Mutations in a nanobody directed at an archaeal YCII-related protein

The nanobody covered a surface of helices, loops and a short piece of strand on the YCII-related domain-containing protein of a Candidatus Bathyarchaeota archaeon, reaching as far as the C-terminal tail. All structures, and all judgments of whether binding rose, fell or held steady, came from computation rather than measurement.

Target sequence: MKFDEFTVSFLLARPDAPKLREAEGNRLQDAHLRYLSKLHDEGNLLAPGPVIGPRTHPLRGFCIFRVPPDEAKKLMEDDPMFKAGRHIHEHHPWMVPTGVISFPKSHLPVSTSEVSD

Starting nanobody: QVQLQESGGGLVQAGGSLRLSCKASGIRRIILEYTWYRQAPGKERELVALIDLFGSTETVDSVKGRFTISRDNVQNTVYLEMNNLKPEDTAVYYCNADILYSLYEYWGQGTQVTVSS

The predicted pose of the binder on its target:
């Protein structure tokens, strides 16, 4: 039995993140989406997504990376959301039997306006 | 513009009931979660109840069993059904909406609930 190894990463809200005005928030979210799209286009980020859950818990996002945890950490430290002091990251190795999951390349949104009605 | 408008507050005797509504207008992206908060004079704003996109709810222990949150996704409206009201429930009640990929906090104006003994 062979296993594929990925990195699973949790994006956690920092409790001391400052409140943003709407325009500032939109610009930062757009920059974050563009950065994730870039990592996906490069083949480094396989799957990103927001996690829906109670705001009393800090979990905000979940990502799967092709690269090991230390490389994922390095890549995500350049995330505009992280650089703005909004997130804490956790990166963990994740093993899955070879062939159980695949990650086709696709278009990711690059702005909040792209996901609007 | 996204706007949240609360209604249904008022004066009620202890043991009574009220139903709060919050209608969201100007919505262009999915509303992931509605939350009701309240703030009594001289106190910090506190979470009361939340409901996510899939209908999962959480309520704070002090109102558990007495308050029920629900949402109507066709009307973009969230409700808070408040039963067996107590004087300590007296507060301004605020509606909050978490919109997909938004870092900005969308808040209503608040509606006053006053519970007399």
């Amino acid at each position: 039995m062979k296993f594929d190894e990925f990195t699973v990463s949790f994006l956690l809200a920092r409790p001391d993140a400052p409140k943003l005005r709407e325009a500032e928030g939109n610009r930062l979210q757009d920059a974050h989406l563009r950065y994730l799209s870039k990592l996906h286009d490069e083949g480094n980020l396989l799957a990103p997504g927001p996690v829906i859950g109670p705001r009393t818990h800090p979990l905000r996002g979940f990502c799967i990376f092709r690269v090991p945890p230390d490389e994922a950490k390095k890549l995500m430290e350049d995330d505009p959301m992280f650089k703005a002091g909004r997130h804490i990251h956790e990166h963990h190795p994740w093993m899955v039997p070879t062939g159980v999951i695949s990650f086709p390349k696709s278009h990711l949104p690059v702005s909040t306006s792209e996901v609007s009605d | 513009q996204v706007q949240l408008q609360e209604s249904g507050g008022g004066l009620v005797q202890a043991g009574g009931s009220l139903r709060l509504s919050c209608k969201a207008s100007g919505i262009r992206r999915i509303i992931l979660e509605y939350t009701w908060y309240r703030q009594a004079p001289g106190k910090e704003r506190e979470l009361v109840a939340l409901i996510d996109l899939f209908g999962s709810t959480e309520t704070v222990d002090s109102v558990k069993g007495r308050f029920t949150i629900s949402r109507d996704n066709v009307q973009n409206t969230v409700y808070l059904e408040m039963n067996n009201l107590k004087p300590e429930d007296t507060a301004v009640y605020y509606c909050n909406a978490d919109i997909l990929y938004s870092l900005y906090e969308y808040w209503g104006q608040g509606t006053q609930v006053t519970v007399s003994s």

Residues are numbered sequentially along each chain, not by an antibody scheme, and belong to the nanobody unless marked as the target's. Each candidate was made from, and compared with, the best design so far, called the incumbent.

The first candidate, D52->T in CDR2, improved predicted binding. The aspartate had made no steady contact, whereas threonine rested against target G53. Hydrogen bonds also appeared from R29 to target S116 and from E58 to target T56. A small, uncharged side chain probably fitted better beside this loop, and the candidate became the incumbent.

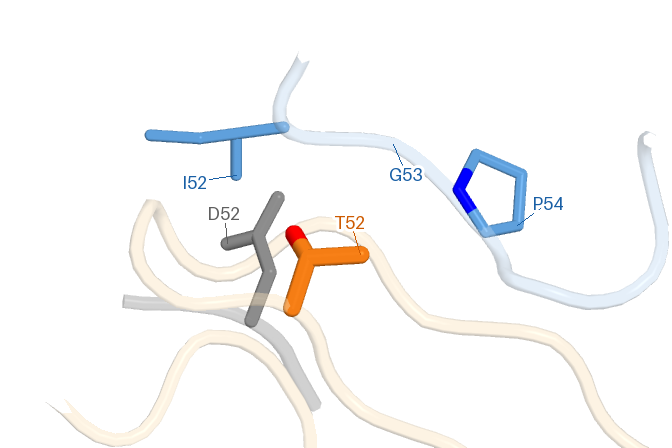
D52->T near target I52, G53 and P54, with the old side chain gray, the new one orange and target residues blue. Here and below, any dashes link polar atoms that lie close in one sampled model; a bond that most other predictions lack is treated as absent in the text.

With I27->K, predicted affinity decreased. Either side chain only grazed the target's tail, so the direct contacts explained little, although R28 lost its packing against target S116 and L103 against target Q29.

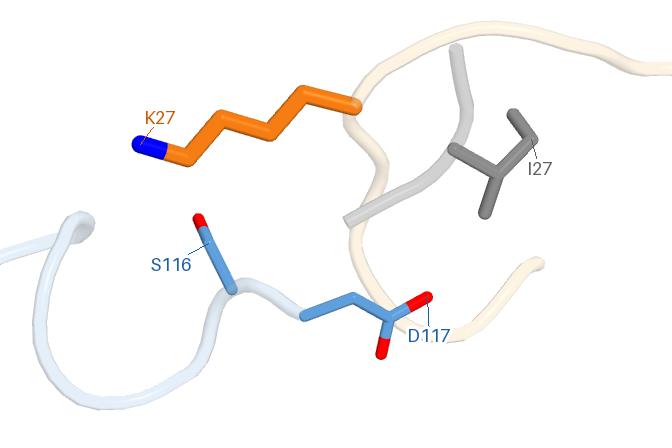
I27->K near target S116 and D117.

The combination R28->T, I30->P, L32->K and S56->E was expected to enhance affinity. In CDR1, T28 kept the backbone hydrogen bond to target D117, P30 made no steady contact, and K32 lay against target I52 as leucine had. In CDR2, E56 gained contact with target P54. Target R55 acquired a salt bridge from E33 and a hydrogen bond from T35, which may have outweighed some lost packing. No single mutation could be credited, and all four entered the new incumbent.

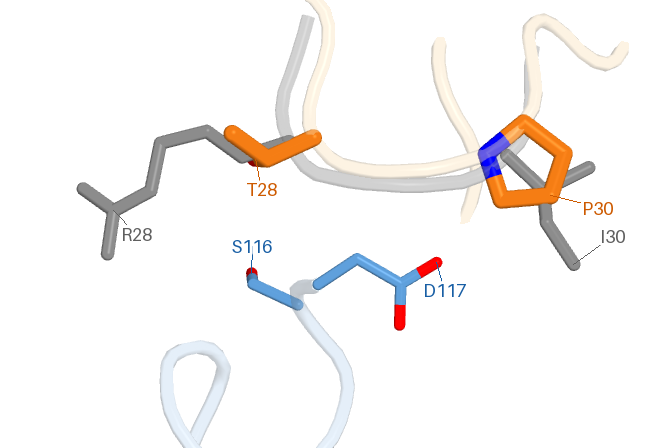
R28->T and I30->P near target S116 and D117.

A candidate bearing T52->V, L100->N, L103->Q and Y104->R was a much poorer predicted binder. It could not be placed reliably on the target, so its contacts were unknown. Making three hydrophobic CDR3 residues polar plausibly undermined their packing against target P50 and the region from L20 to Q29.

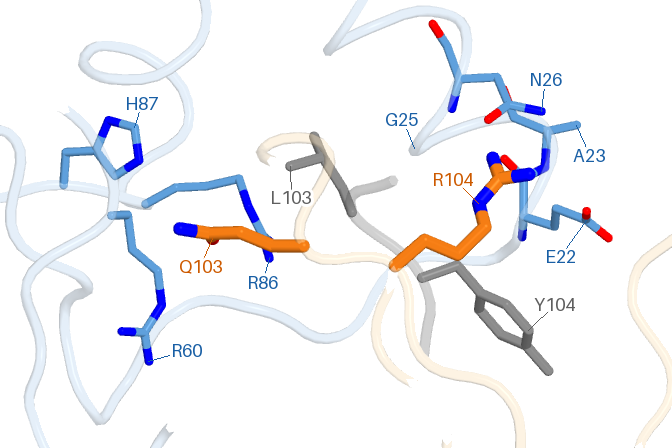
L103->Q and Y104->R, laid onto the incumbent's pose, near target E22, G25, N26 and R86.

Predicted binding was also sharply reduced by T28->K, K32->M, E56->W and L103->F. Positions 28 and 32 kept their contacts, but W56 left target P54, and F103 exchanged target L20 for R86. The E33 salt bridge to target R55 disappeared, though D98 formed one.

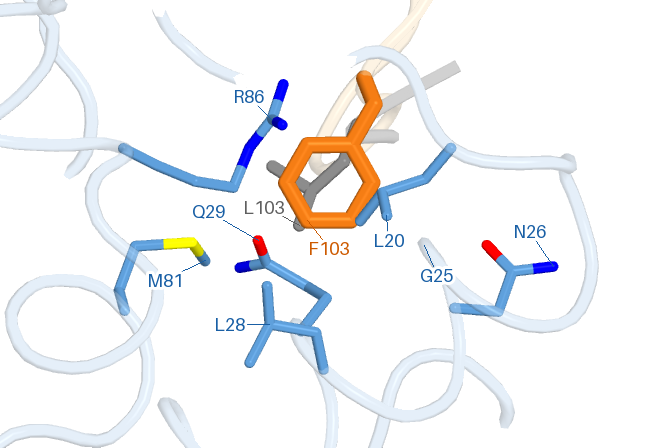
L103->F among target L20, G25, L28, Q29, M81 and R86.

K32->T, N96->R, L103->I and Y104->M together decreased predicted affinity. Asparagine 96 had hydrogen-bonded to target R55, whereas arginine put a like charge beside it, and the bonds from T35 and Y37 to that residue were lost. Repulsion may have contributed, as may the withdrawal of I103 from target L20 and Q29.

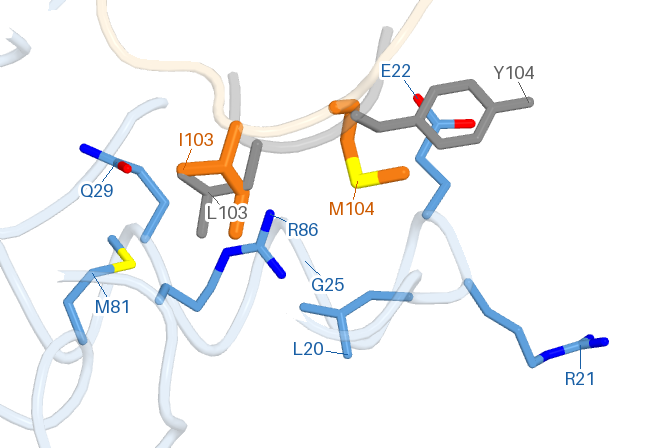
L103->I and Y104->M near target L20, R21, E22, G25 and M81.

The single mutation Y101->Q was expected to give a far weaker binder. This CDR3 tyrosine had packed against target Q29, L33, P50 and V115. Glutamine hydrogen-bonded to target Q29 but retained only the packing on V115, suggesting that a polar bond could not replace a broad ring in this largely nonpolar site.

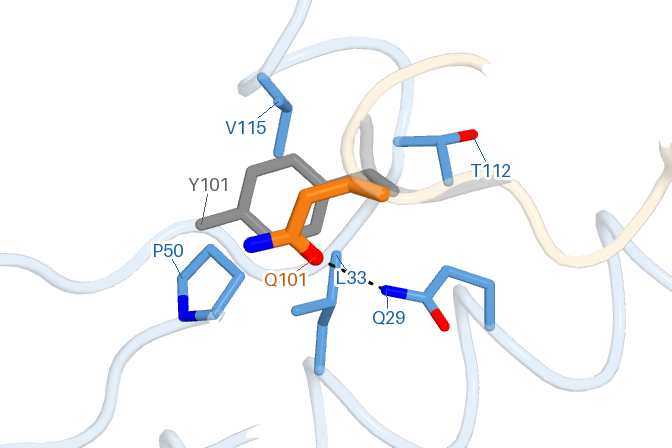
Y101->Q among target Q29, L33, P50 and V115.

Combining T52->V, L53->V, L103->Q and Y104->W reduced predicted binding. V52 and W104 each extended their contacts, and V53 remained peripheral. Q103 formed hydrogen bonds to target Q29 and R86 but gave up target L20 and L28, while Y101 lost its backbone bond to target Q29. The added polar contacts apparently did not repay these losses.

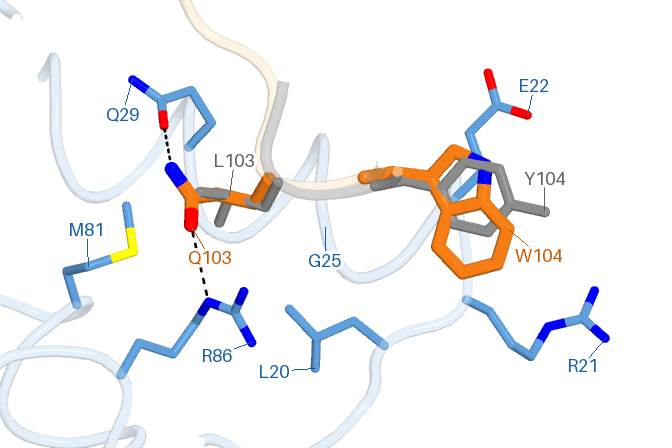
L103->Q and Y104->W near target L20, R21, E22, Q29 and R86.

N96->Y, L100->M, Y101->F and Y106->T yielded a poorer predicted binder. F101 preserved the tyrosine's contacts, and Y96 still bonded to target R55. However, M100 shifted from target P50 to I52, T106 lost the hydrogen bond and packing with target E22, and the E33 salt bridge broke. These changes offered likelier explanations than the missing hydroxyl at 101.

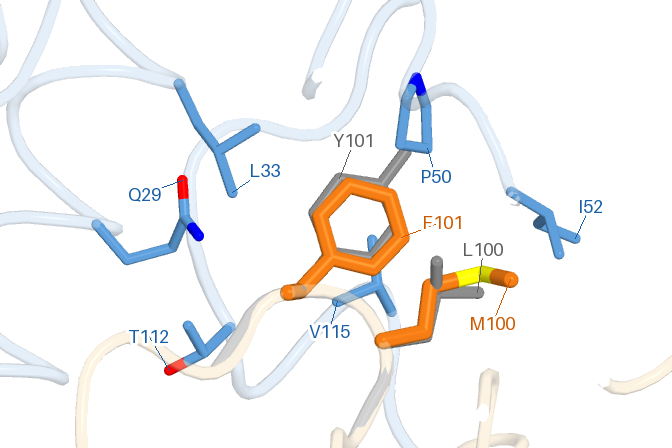
Y101->F and L100->M near target Q29, L33, P50, I52 and V115.

Predicted affinity fell steeply with T52->D, L53->V, F54->Q and Y104->W. Aspartate lost the threonine's contacts with target G53 and P54, consistent with the first candidate, and Q54 lost the ring's packing against target I52. New contacts from V53 to target I52 and from W104 to target L20 evidently did not compensate.

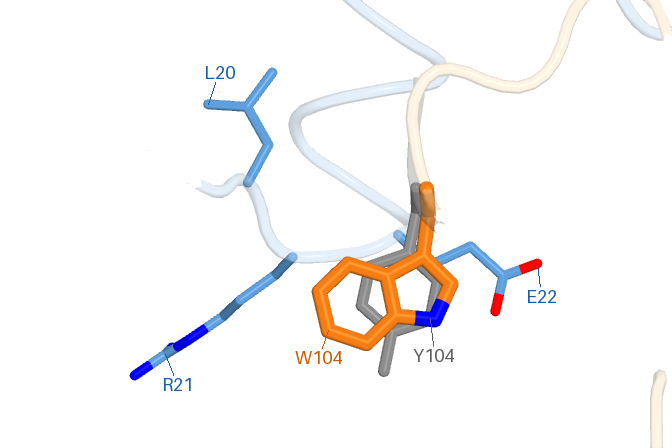
Y104->W beside target L20, R21 and E22.

Y101->N alone greatly reduced predicted binding. The short amide reached only target V115, and the hydrogen bonds from T28 and R29 to the target's tail vanished as well. The ring therefore seemed both to fill its own site and to help hold the tail against CDR1.

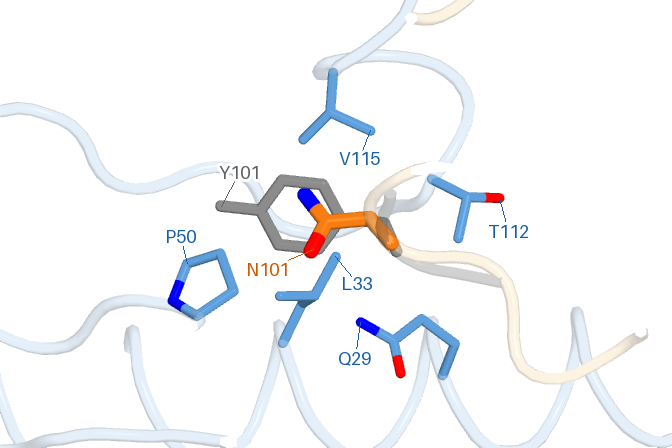
Y101->N among target Q29, L33, P50 and V115.

After T28->I, predicted binding was essentially unchanged, and the incumbent was retained. Isoleucine added contact with target S116 and kept the bond to target D117. Because that bond ran between backbones, side-chain identity probably mattered little.

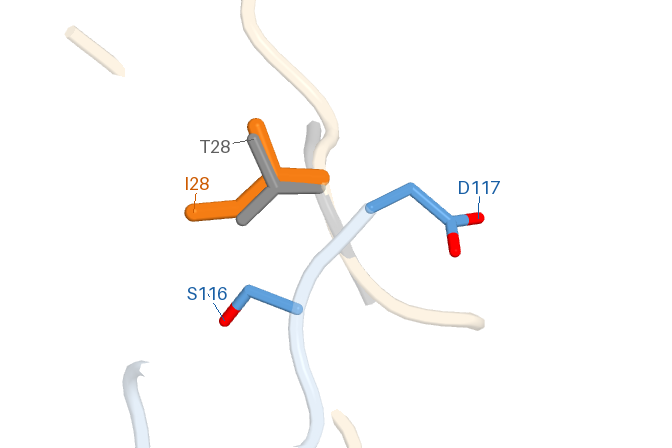
T28->I beside target S116 and D117.

The set E33->L, N96->R, L100->A and Y104->L was expected to reduce affinity severely. No dependable binding arrangement emerged. By inference, the set removed a salt-bridge partner of target R55, introduced a positive charge nearby and shrank the side chains covering target P50, R21 and E22.

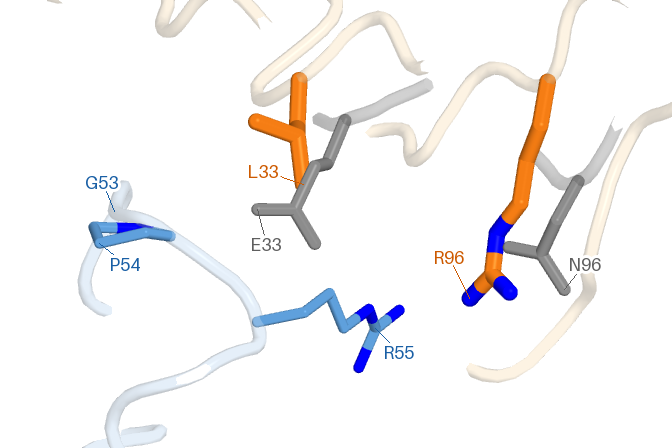
E33->L and N96->R near target G53, P54 and R55.

E58->Q, L100->K, Y101->F and Y104->F produced a much weaker predicted binder. Q58 kept the hydrogen bond to target T56, but K100 moved from target P50 to I52, F101 lost target Q29 and L33, and F104 lost target R21. Since phenylalanine had held the site at 101 in an earlier candidate, the neighbouring lysine may have disturbed the loop.

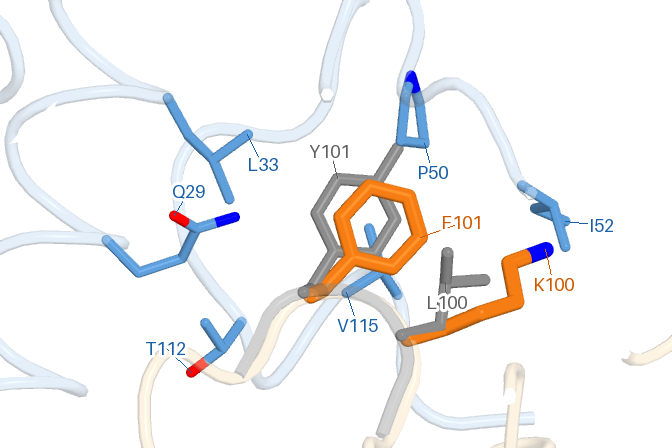
Y101->F and L100->K near target Q29, L33, P50, I52 and V115.

With L50->S, Y101->L, L103->Y and E105->D, predicted affinity decreased greatly. S50 no longer reached target P54, and both L101 and Y103 lost target Q29, although Y103 gained hydrogen bonds to target P18 and R86. D105 maintained the salt bridge to target R55, but the E33 bridge and Y37 bond were lost. The damage appeared to be spread across the interface.

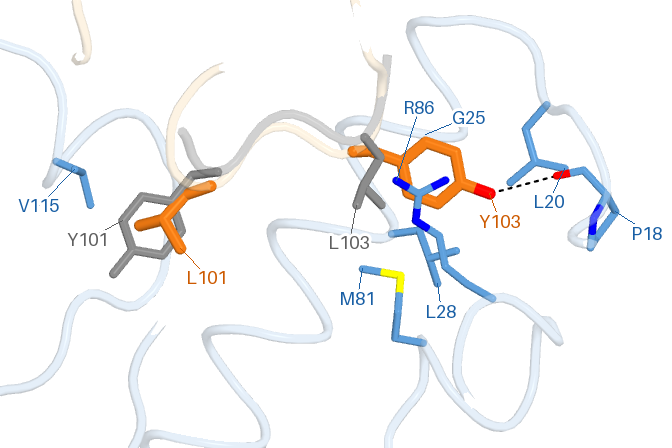
L103->Y and Y101->L near target P18, L20, L28, M81, R86 and V115.

The candidate with K32->F, E56->I, E58->I and L103->M was a far poorer predicted binder. F32 added contact with target P50, but I56 left target P54, I58 could not hydrogen-bond to target T56, and M103 traded target L20 for R86. T35 and Y37 also released target R55. Greater hydrophobicity did not seem to suit this polar part of the site.

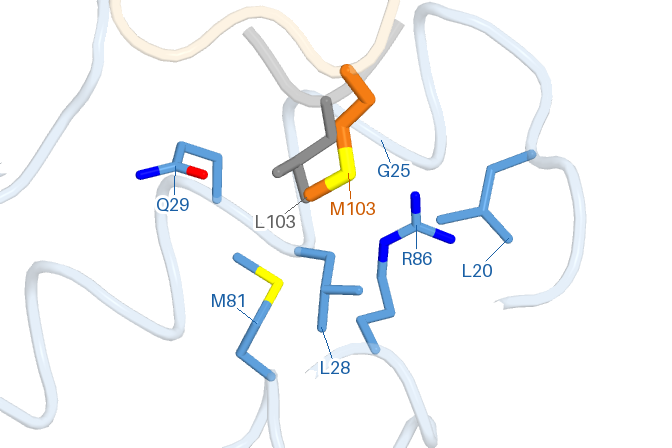
L103->M among target L20, G25, L28, Q29, M81 and R86.

T52->N reduced predicted binding. Asparagine merely brushed target I52 and, like the similarly shaped aspartate, failed to pack against target G53 and P54. Removing the charge was thus apparently insufficient, and threonine's branched shape probably mattered.

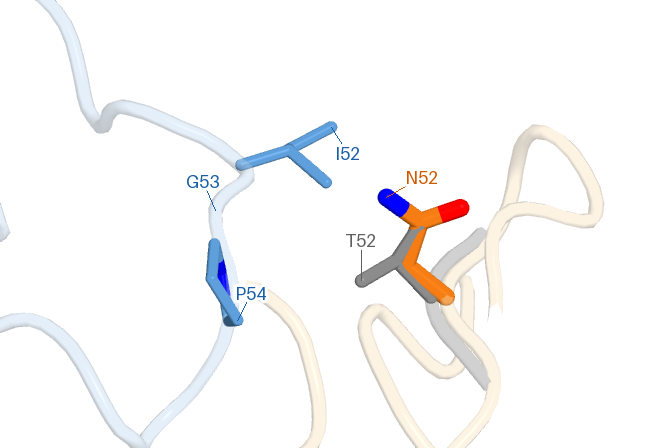
T52->N near target I52, G53 and P54.

T35->I left predicted affinity about the same, so the incumbent stood. Isoleucine still packed against target R55, but the hydrogen bonds from positions 35 and 37 were lost. A new salt bridge from D98 to that arginine may have made up the difference.

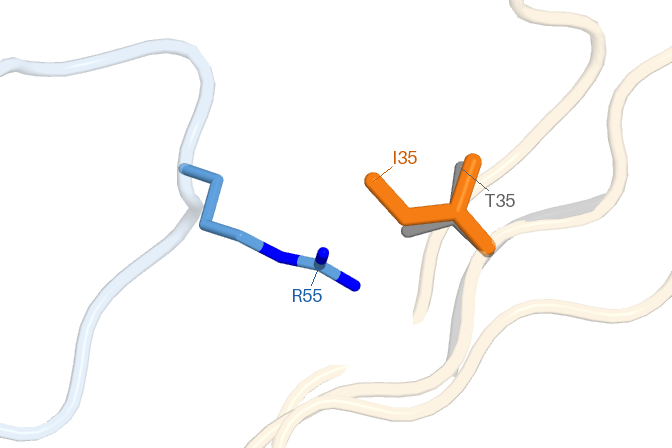
T35->I beside target R55.

R29->I, N96->E, L103->Y and Y106->R were together expected to give a much weaker binder. E96 and R106 formed salt bridges with target R55 and E22, respectively. Yet I29 lost the bond to target S116, T28 lost that to target D117, and Y103 left target L28 and M81. The new charge pairs seemingly could not offset the loosened tail and lost packing.

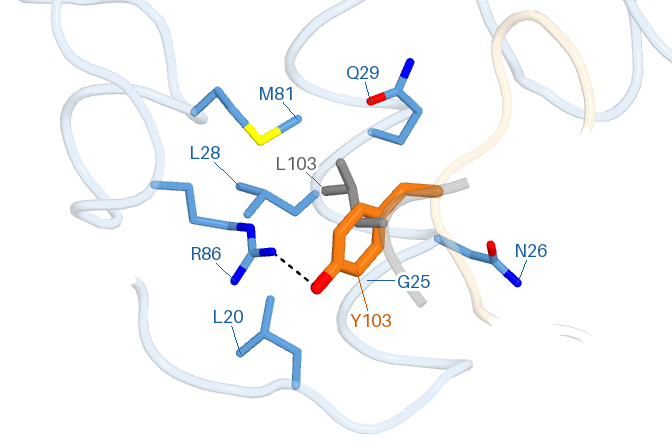
L103->Y among target L20, G25, L28, Q29, M81 and R86.

The best design overall came from the third candidate and carried R28->T, I30->P, L32->K, D52->T and S56->E. Its predicted binding was far better than that of the starting nanobody, and its interface was modelled with confidence.

Final nanobody: QVQLQESGGGLVQAGGSLRLSCKASGITRPIKEYTWYRQAPGKERELVALITLFGETETVDSVKGRFTISRDNVQNTVYLEMNNLKPEDTAVYYCNADILYSLYEYWGQGTQVTVSS

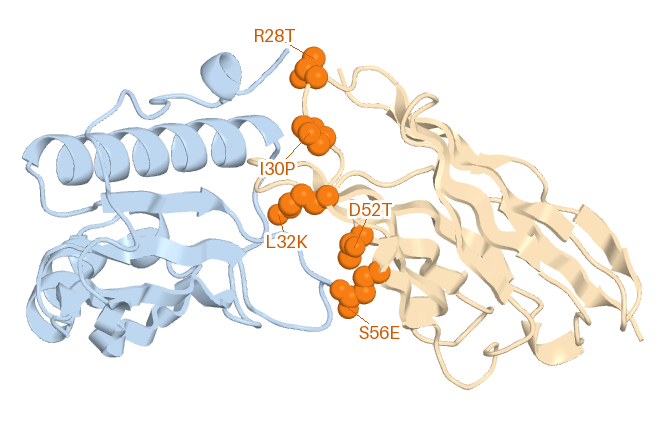
The final complex, with the target pale blue, the nanobody pale orange and side chains that differ from the start as orange spheres.

The predictions favored, most clearly, an aromatic ring at 101 against target Q29, L33, P50 and V115, and a small branched threonine at 52 against target G53 and P54. Polar amides were disfavored at both positions, as was aspartate at 52. Evidence from combined mutations, which was less direct, favored leucines at 100 and 103 for target P50 and the patch around target L20, L28 and M81. It also supported keeping F54 on target I52, tyrosines 104 and 106 by target E22, and glutamates 56 and 58 along the target's P54 loop.

Target R55 was best served by acidic and hydrogen-bonding partners, namely E33, E105, Y37 and N96, with no added positive charge beside it. The target's tail was held by R29 and the backbone of residue 28, and positions 28 and 35 each tolerated isoleucine. Candidates that gave up close nonpolar packing for extra hydrogen bonds or salt bridges generally had lower predicted affinity.